# A minibinder against a clostridial helix-turn-helix protein

The surface we are looking at today is a mostly helical patch of aromatic and aliphatic side chains, bordered by acidic ones. It belongs to an HTH cro/C1-type domain-containing protein from Clostridium, and a 71-residue minibinder covered it, chiefly with its first helix.

Here is the target: MNDLECSEFCKIIKCMKKTLWLWEFDRIIPHPNSIKKICDNFNVKLEYFDYYYKWYFSDYEKAFLKWKNKNNFSYEECALILNTYASTLSSFVHKKYKPSYEFYMKLKENGIIQN

And here is the starting binder: MGRMRLALLLIKIAMKVAKALGSSKPNVSDSMIEFAEELAEKGIEEATEEIDNMSPEEVLRRYEEFKRRNQ

Predicted starting complex, target first:
Amino acid sequence: MNDLECSEFCKIIKCMKKTLWLWEFDRIIPHPNSIKKICDNFNVKLEYFDYYYKWYFSDYEKAFLKWKNKNNFSYEECALILNTYASTLSSFVHKKYKPSYEFYMKLKENGIIQN
Amino acid sequence: MGRMRLALLLIKIAMKVAKALGSSKPNVSDSMIEFAEELAEKGIEEATEEIDNMSPEEVLRRYEEFKRRNQ
């Protein structure tokens, strides 16, 4: 591995070389804010890394609400299908906290999010 | 995260091309994405090692040859 180029990359996005190694070898899922820094500095589309990142920075609740309304599901029915709690879905829709990759995968695996 | 390694390979290529051109600002183009994808056809680990072992000037030469071949 070329240490000089790794150092330059880490200076640009202000991360540690260890963090870059963990990302490169798929040891951790990078936080969306880190991916956005990379994309902004290198003129790369967010979805090139994973569609999760494009979705995270969009109006991410809209796909879920469209699916819920199309099927005329209650929040309790949605929670059963997604193996979660209705309160969690309410917090997600009202943007009380940012969605995790795990939650994104629940939506994707149920066909709610499509590329 | 199946595309993370490919995305990082693409970034490494962009950095080496910028260095070879004397630019302080790496930039990713559609042609560069296609070049990275062609290199990765043999496997992402092998492609990454190949790029890591090339000088910036060698990466630029390979990249410009790729673009000429695919006009």

Nothing was tested at the bench; every structure and change in binding came from computation. Each step made substitutions in the binder and was compared with the parent, the best design up to that point.

## Step 1: L10D

We began with L10D in the first helix, and predicted affinity rose. Leucine had simply rested against the target's Y48. Aspartate kept that contact and added a hydrogen bond, which plausibly explained the gain, since tyrosine offers a hydroxyl as well as a ring. D10 was carried forward.

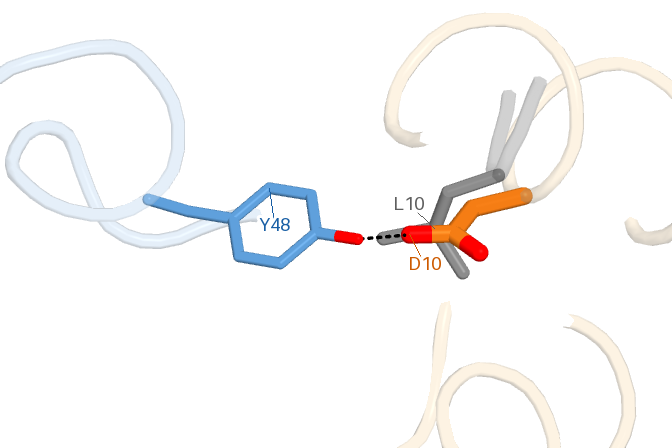
L10D beside the target's Y48, with the old side chain gray, the new one orange and target residues blue. In every panel, a dashed line is a polar contact in that particular model; a bond that most other predictions lack is treated as absent in the text.

## Step 2: A7I

A7I, a turn earlier, left predicted affinity essentially level. Isoleucine lay against the target's Y48 and F49 just as alanine had, so the added bulk found no new partner. The parent kept A7.

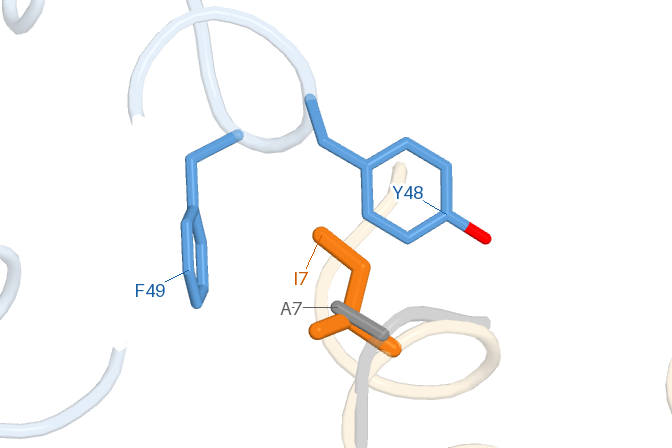
A7I with the target's Y48 and F49.

## Step 3: D10E

With D10E, predicted affinity fell sharply. Aspartate had hydrogen-bonded to the target's Y48, but with glutamate the binder could not be placed reliably. The charge was the same, so the extra methylene may have spoiled the geometry. D10 stayed.

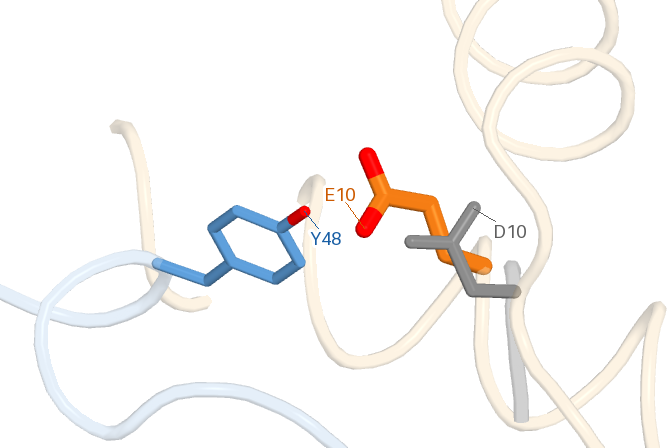
D10E next to the target's Y48.

## Step 4: I11Q

I11Q brought a steep fall in predicted affinity and left the binding mode uncertain. Isoleucine had nestled against the target's F9 and F42. A polar amide there would probably give up water without finding good hydrogen-bond partners, and the parent retained I11.

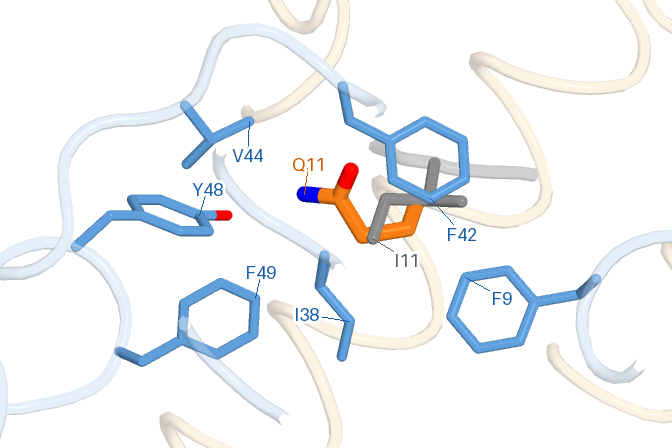
I11Q among the target's F9, I38, F42, V44, Y48 and F49.

## Step 5: L8V

Predicted affinity fell a long way with L8V. Leucine had reached the target's L20 and E24, whereas valine gave no trustworthy complex. Valine is shorter and less comfortable in a helix, and either could have mattered. It was dropped.

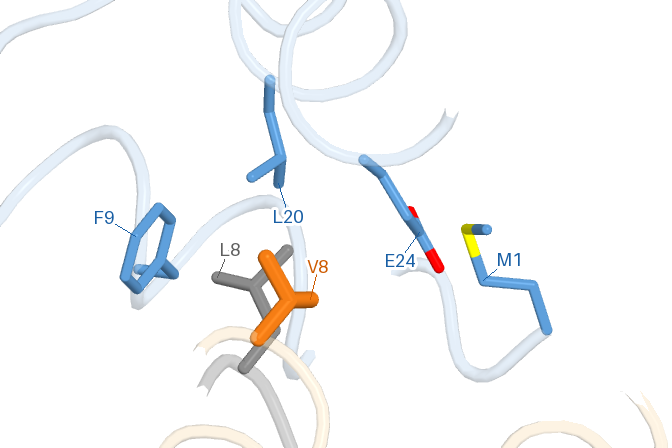
L8V facing the target's M1, F9, L20 and E24.

## Step 6: R3K and N27T

R3K and N27T came together, and predicted affinity rose. In the first helix, arginine had touched the target's Y48 and F49 and hydrogen-bonded to the Y48 backbone; lysine only leaned on Y48. In the following loop, threonine replaced asparagine's hydrogen bond to the target's N43 with simple packing. These contacts did not explain the gain, and neither substitution could be credited alone. Both entered the parent.

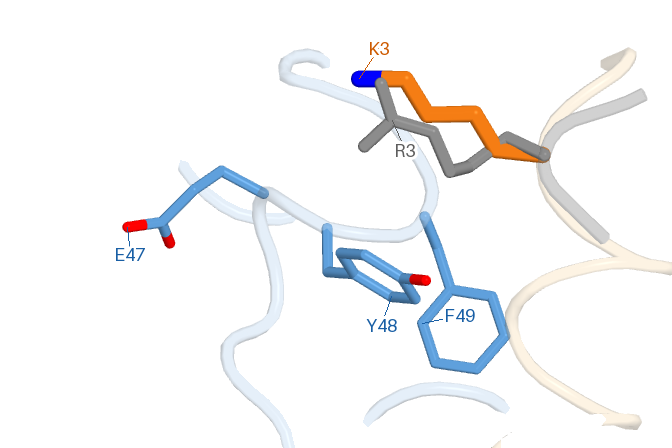
R3K near the target's E47, Y48 and F49.

## Step 7: M1R

At the binder's N-terminus, M1R made predicted affinity fall heavily. Methionine had settled among the target's I29, D50, Y53 and Y101, while arginine merely grazed D26. Even a new salt bridge from the binder's K12 to the target's E24 did not compensate. That largely hydrophobic niche apparently suited an uncharged chain, and methionine stayed.

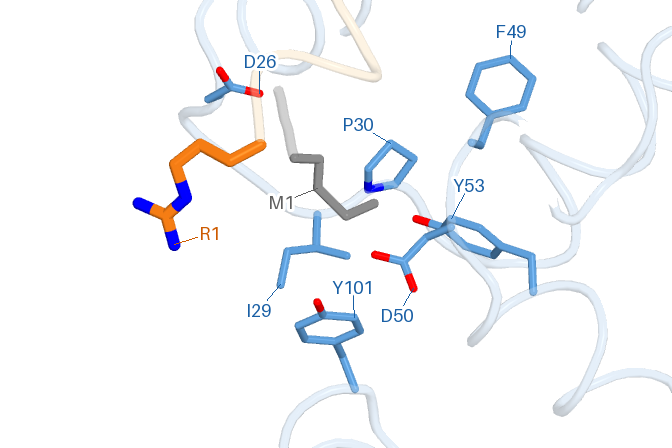
M1R with the target's D26, I29, D50, Y53 and Y101.

## Step 8: K12E and K19V

Pairing K12E with K19V produced a large fall in predicted affinity, and no dependable arrangement emerged. In the first helix, K12 had lacked a consistent partner and K19 had only brushed the target's L4, E5 and E8. Losing positive charge and adding negative charge near an acidic edge may have hurt, though the two effects could not be separated. Both lysines remained.

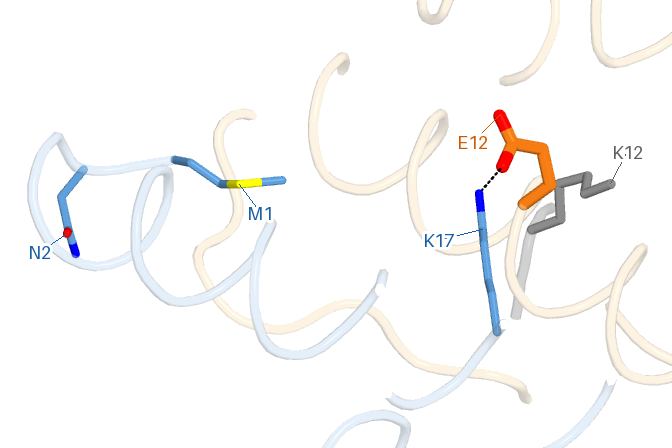
K12E near the target's M1, N2 and K17.

## Step 9: K16M

For K16M, also in the first helix, predicted affinity fell. Methionine touched the target's E5 as lysine had, but without a complementary charge. Farther off, the binder's M1 lost the target's Y53 and Y101. Either change might have contributed, and K16 was kept.

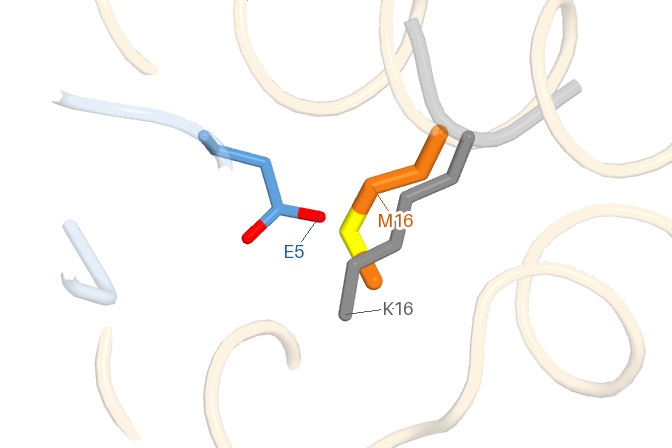
K16M beside the target's E5.

## Step 10: L8M

L8M made predicted affinity rise substantially. Methionine met the same target residues that leucine did in this parent: F9, L20 and E24. Elsewhere, the backbone of the binder's G2 gained a hydrogen bond to the target's D26, while the binder's K3 bonded to the Y48 backbone and touched F49.

Remember that valine had done poorly here. A longer, flexible, unbranched chain perhaps let the whole helix seat better. M8 joined the parent.

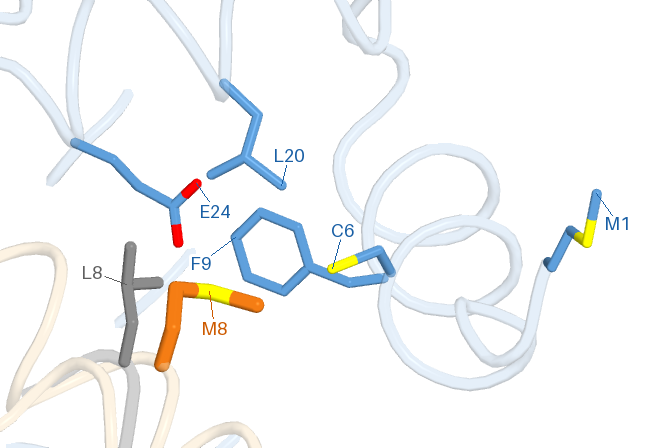
L8M among the target's M1, C6, F9, L20 and E24.

## Step 11: K3M and A7R

When K3M was combined with A7R, predicted affinity fell. Methionine kept lysine's contact with the target's F49 but lost its hydrogen bond to the Y48 backbone. Arginine made such a bond instead, while touching both rings as alanine had. The binder's M4 came away from the target's L20 and I38, suggesting a shifted helix. Neither substitution was adopted.

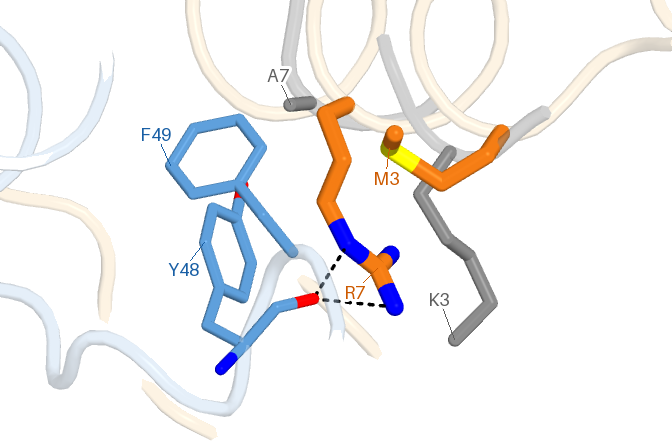
A7R and K3M against the target's Y48 and F49.

## Step 12: A7L and M15R

Predicted affinity fell markedly with A7L and M15R, both in the first helix. Leucine kept the target's F49 but lost Y48. Arginine formed a salt bridge with the target's E8, yet abandoned F9 and F42, which methionine had covered. The binder's M1 also lost much of its niche. Lost hydrophobic packing was a likely cause, but the blame could not be divided, and the parent stood.

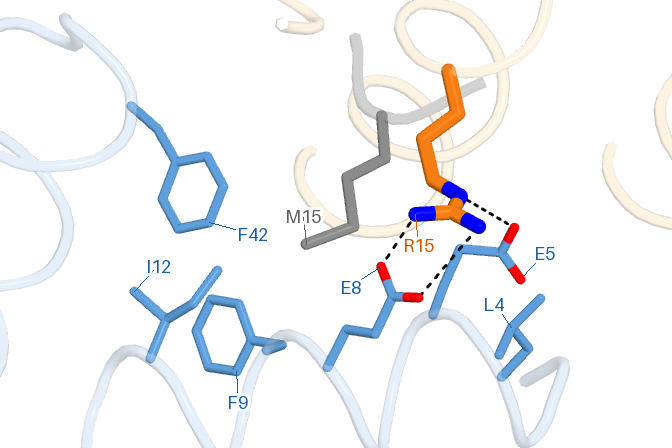
M15R with the target's L4, E5, E8, F9, I12 and F42.

## Step 13: N53Q

N53Q, over in the third helix, made no real difference to predicted affinity. Neither amide engaged the target consistently, so the extra length presumably had little to act on. N53 stayed.

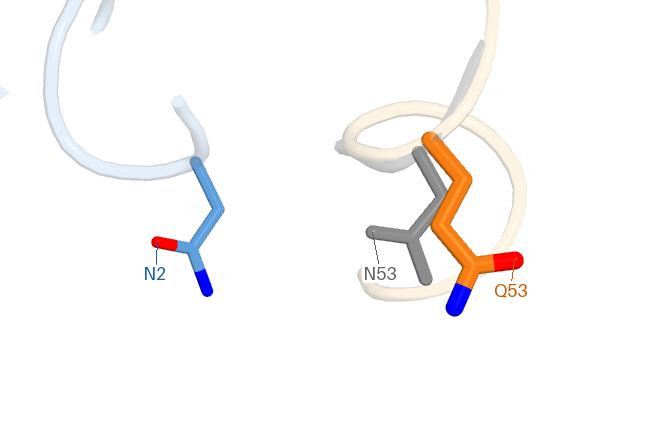
N53Q near the target's N2.

## Step 14: A7R

Tried alone, A7R sent predicted affinity falling steeply. Arginine again kept alanine's contacts and hydrogen-bonded to the target's Y48 backbone. But the binder's K3 lost its own bond there and its contact with F49, and the binder's M4 left the target's L20.

Since isoleucine had been tolerated, bulk alone seemed an unlikely cause. Arginine may have competed with K3, which would fit the milder fall when K3M accompanied it. We stayed with alanine.

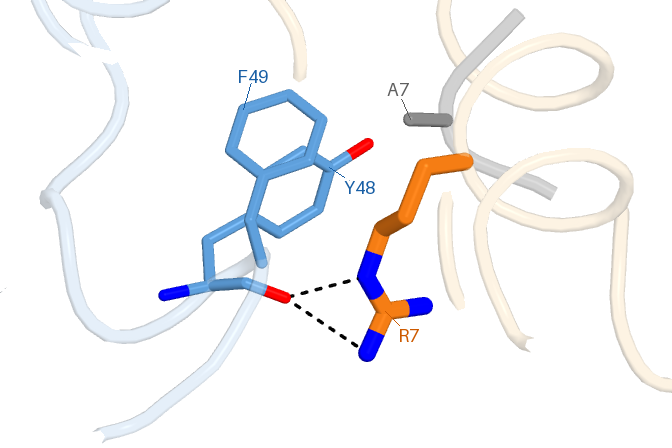
A7R alongside the target's Y48 and F49.

## Step 15: M15E and D52S

Together, M15E and D52S caused a deep fall in predicted affinity, with no credible placement of the binder. Serine removed a third-helix charge near the target's like-charged D3 and E5, which might have been expected to help. Glutamate, however, put an acid where methionine had touched the target's E5, E8, F9 and F42. That made M15E the likelier cause, though it was not isolated. Both were discarded.

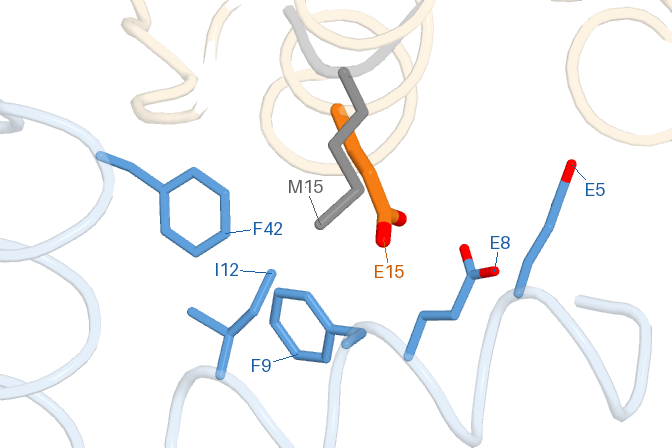
M15E facing the target's E5, E8, F9, I12 and F42.

## Step 16: S23K

Predicted affinity held about steady with S23K, in the loop after the first helix. Neither serine nor lysine had a lasting target partner, so the new charge probably sat too far away to matter. The parent was unchanged.

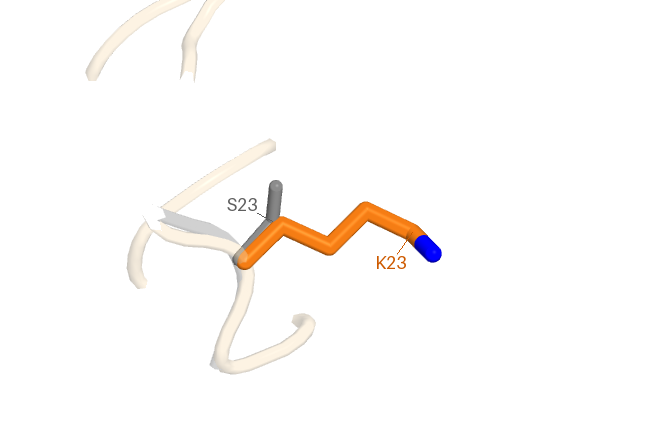
S23K, with no target residue close enough to be drawn.

## Step 17: D10T

With D10T came a pronounced fall in predicted affinity. Threonine still hydrogen-bonded to the target's Y48, so that bond alone was not enough. Contacts shifted elsewhere: the binder's K12 gained a salt bridge to the target's E24, while the binder's G2 and K3 lost their hydrogen bonds. Considering leucine and glutamate too, the site seemed to prefer aspartate's combination of charge and short reach. D10 remained.

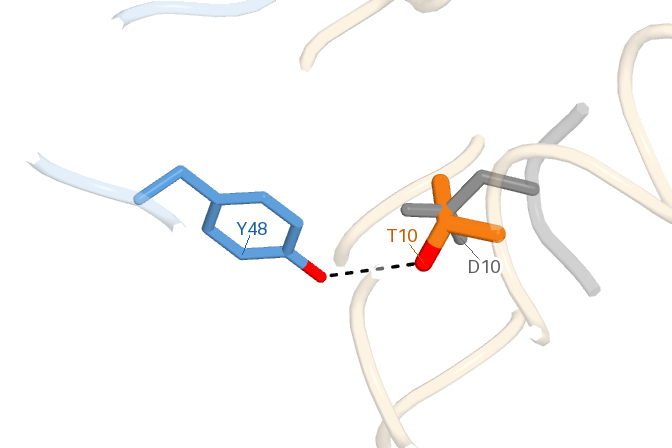
D10T beside the target's Y48.

## Step 18: M1S and V28H

Under M1S and V28H, predicted affinity fell far, and the complex could not be modelled convincingly. Serine was probably too small for methionine's niche among the target's I29, D50, Y53 and Y101. Histidine replaced a loop valine that had touched the target's V44 and made backbone hydrogen bonds with F42 and N43. Either could have been responsible, and neither was kept.

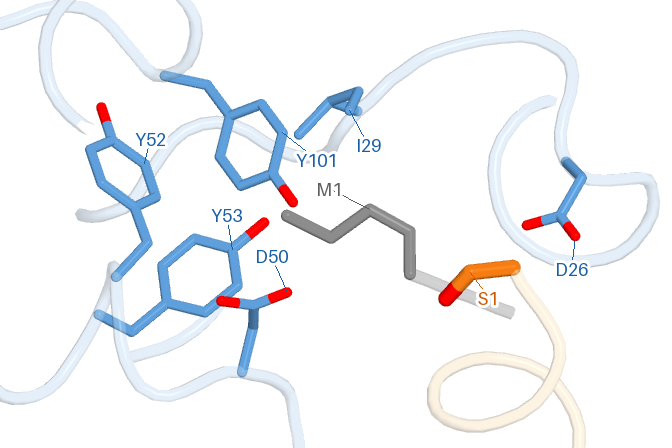
M1S with the target's D26, I29, D50, Y52, Y53 and Y101.

## The design with R3K, L8M, D10 and T27

The best design came from step 10 and carried R3K, L8M, L10D and N27T. Its predicted affinity was far above that of the start, and its interface was modelled with confidence.

Here is its sequence: MGKMRLAMLDIKIAMKVAKALGSSKPTVSDSMIEFAEELAEKGIEEATEEIDNMSPEEVLRRYEEFKRRNQ

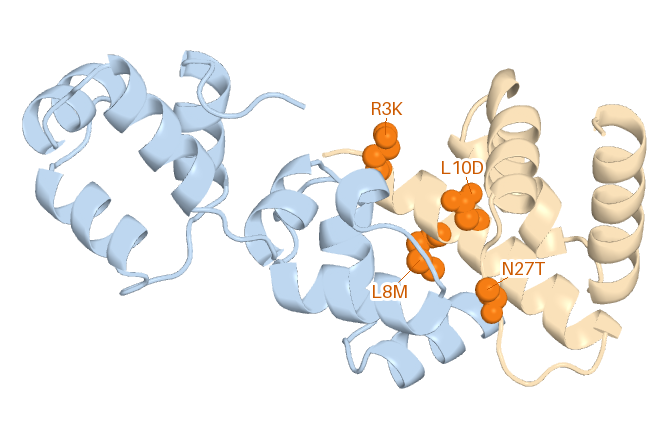
The whole final complex, with the target pale blue, the binder pale orange and side chains that differ from the start as orange spheres.

So what did this target want? The predictions favored a hydrophobic stripe along the binder's first helix: flexible methionine at position 8 against the target's F9, L20 and E24, with I11 and M15 covering its F9 and F42. The binder's M1 filled the niche by the target's I29, Y53 and Y101. Around the target's Y48, they favored aspartate at binder position 10 and alanine, or equally isoleucine, at 7, with K3 free to reach the backbone.

They also favored keeping the binder's lysines, particularly K16, along the acidic edge near the target's E5. The binder's M4 and V28 made extensive contacts, though neither was varied alone, while positions 23 and 53 tolerated the changes tried.

The predictions argued against arginine at binder positions 1 or 7, valine at 8, glutamate or threonine at 10, glutamine at 11 and, less certainly, a charge at 15. A new salt bridge or hydrogen bond did not pay when the surrounding hydrophobic packing gave way.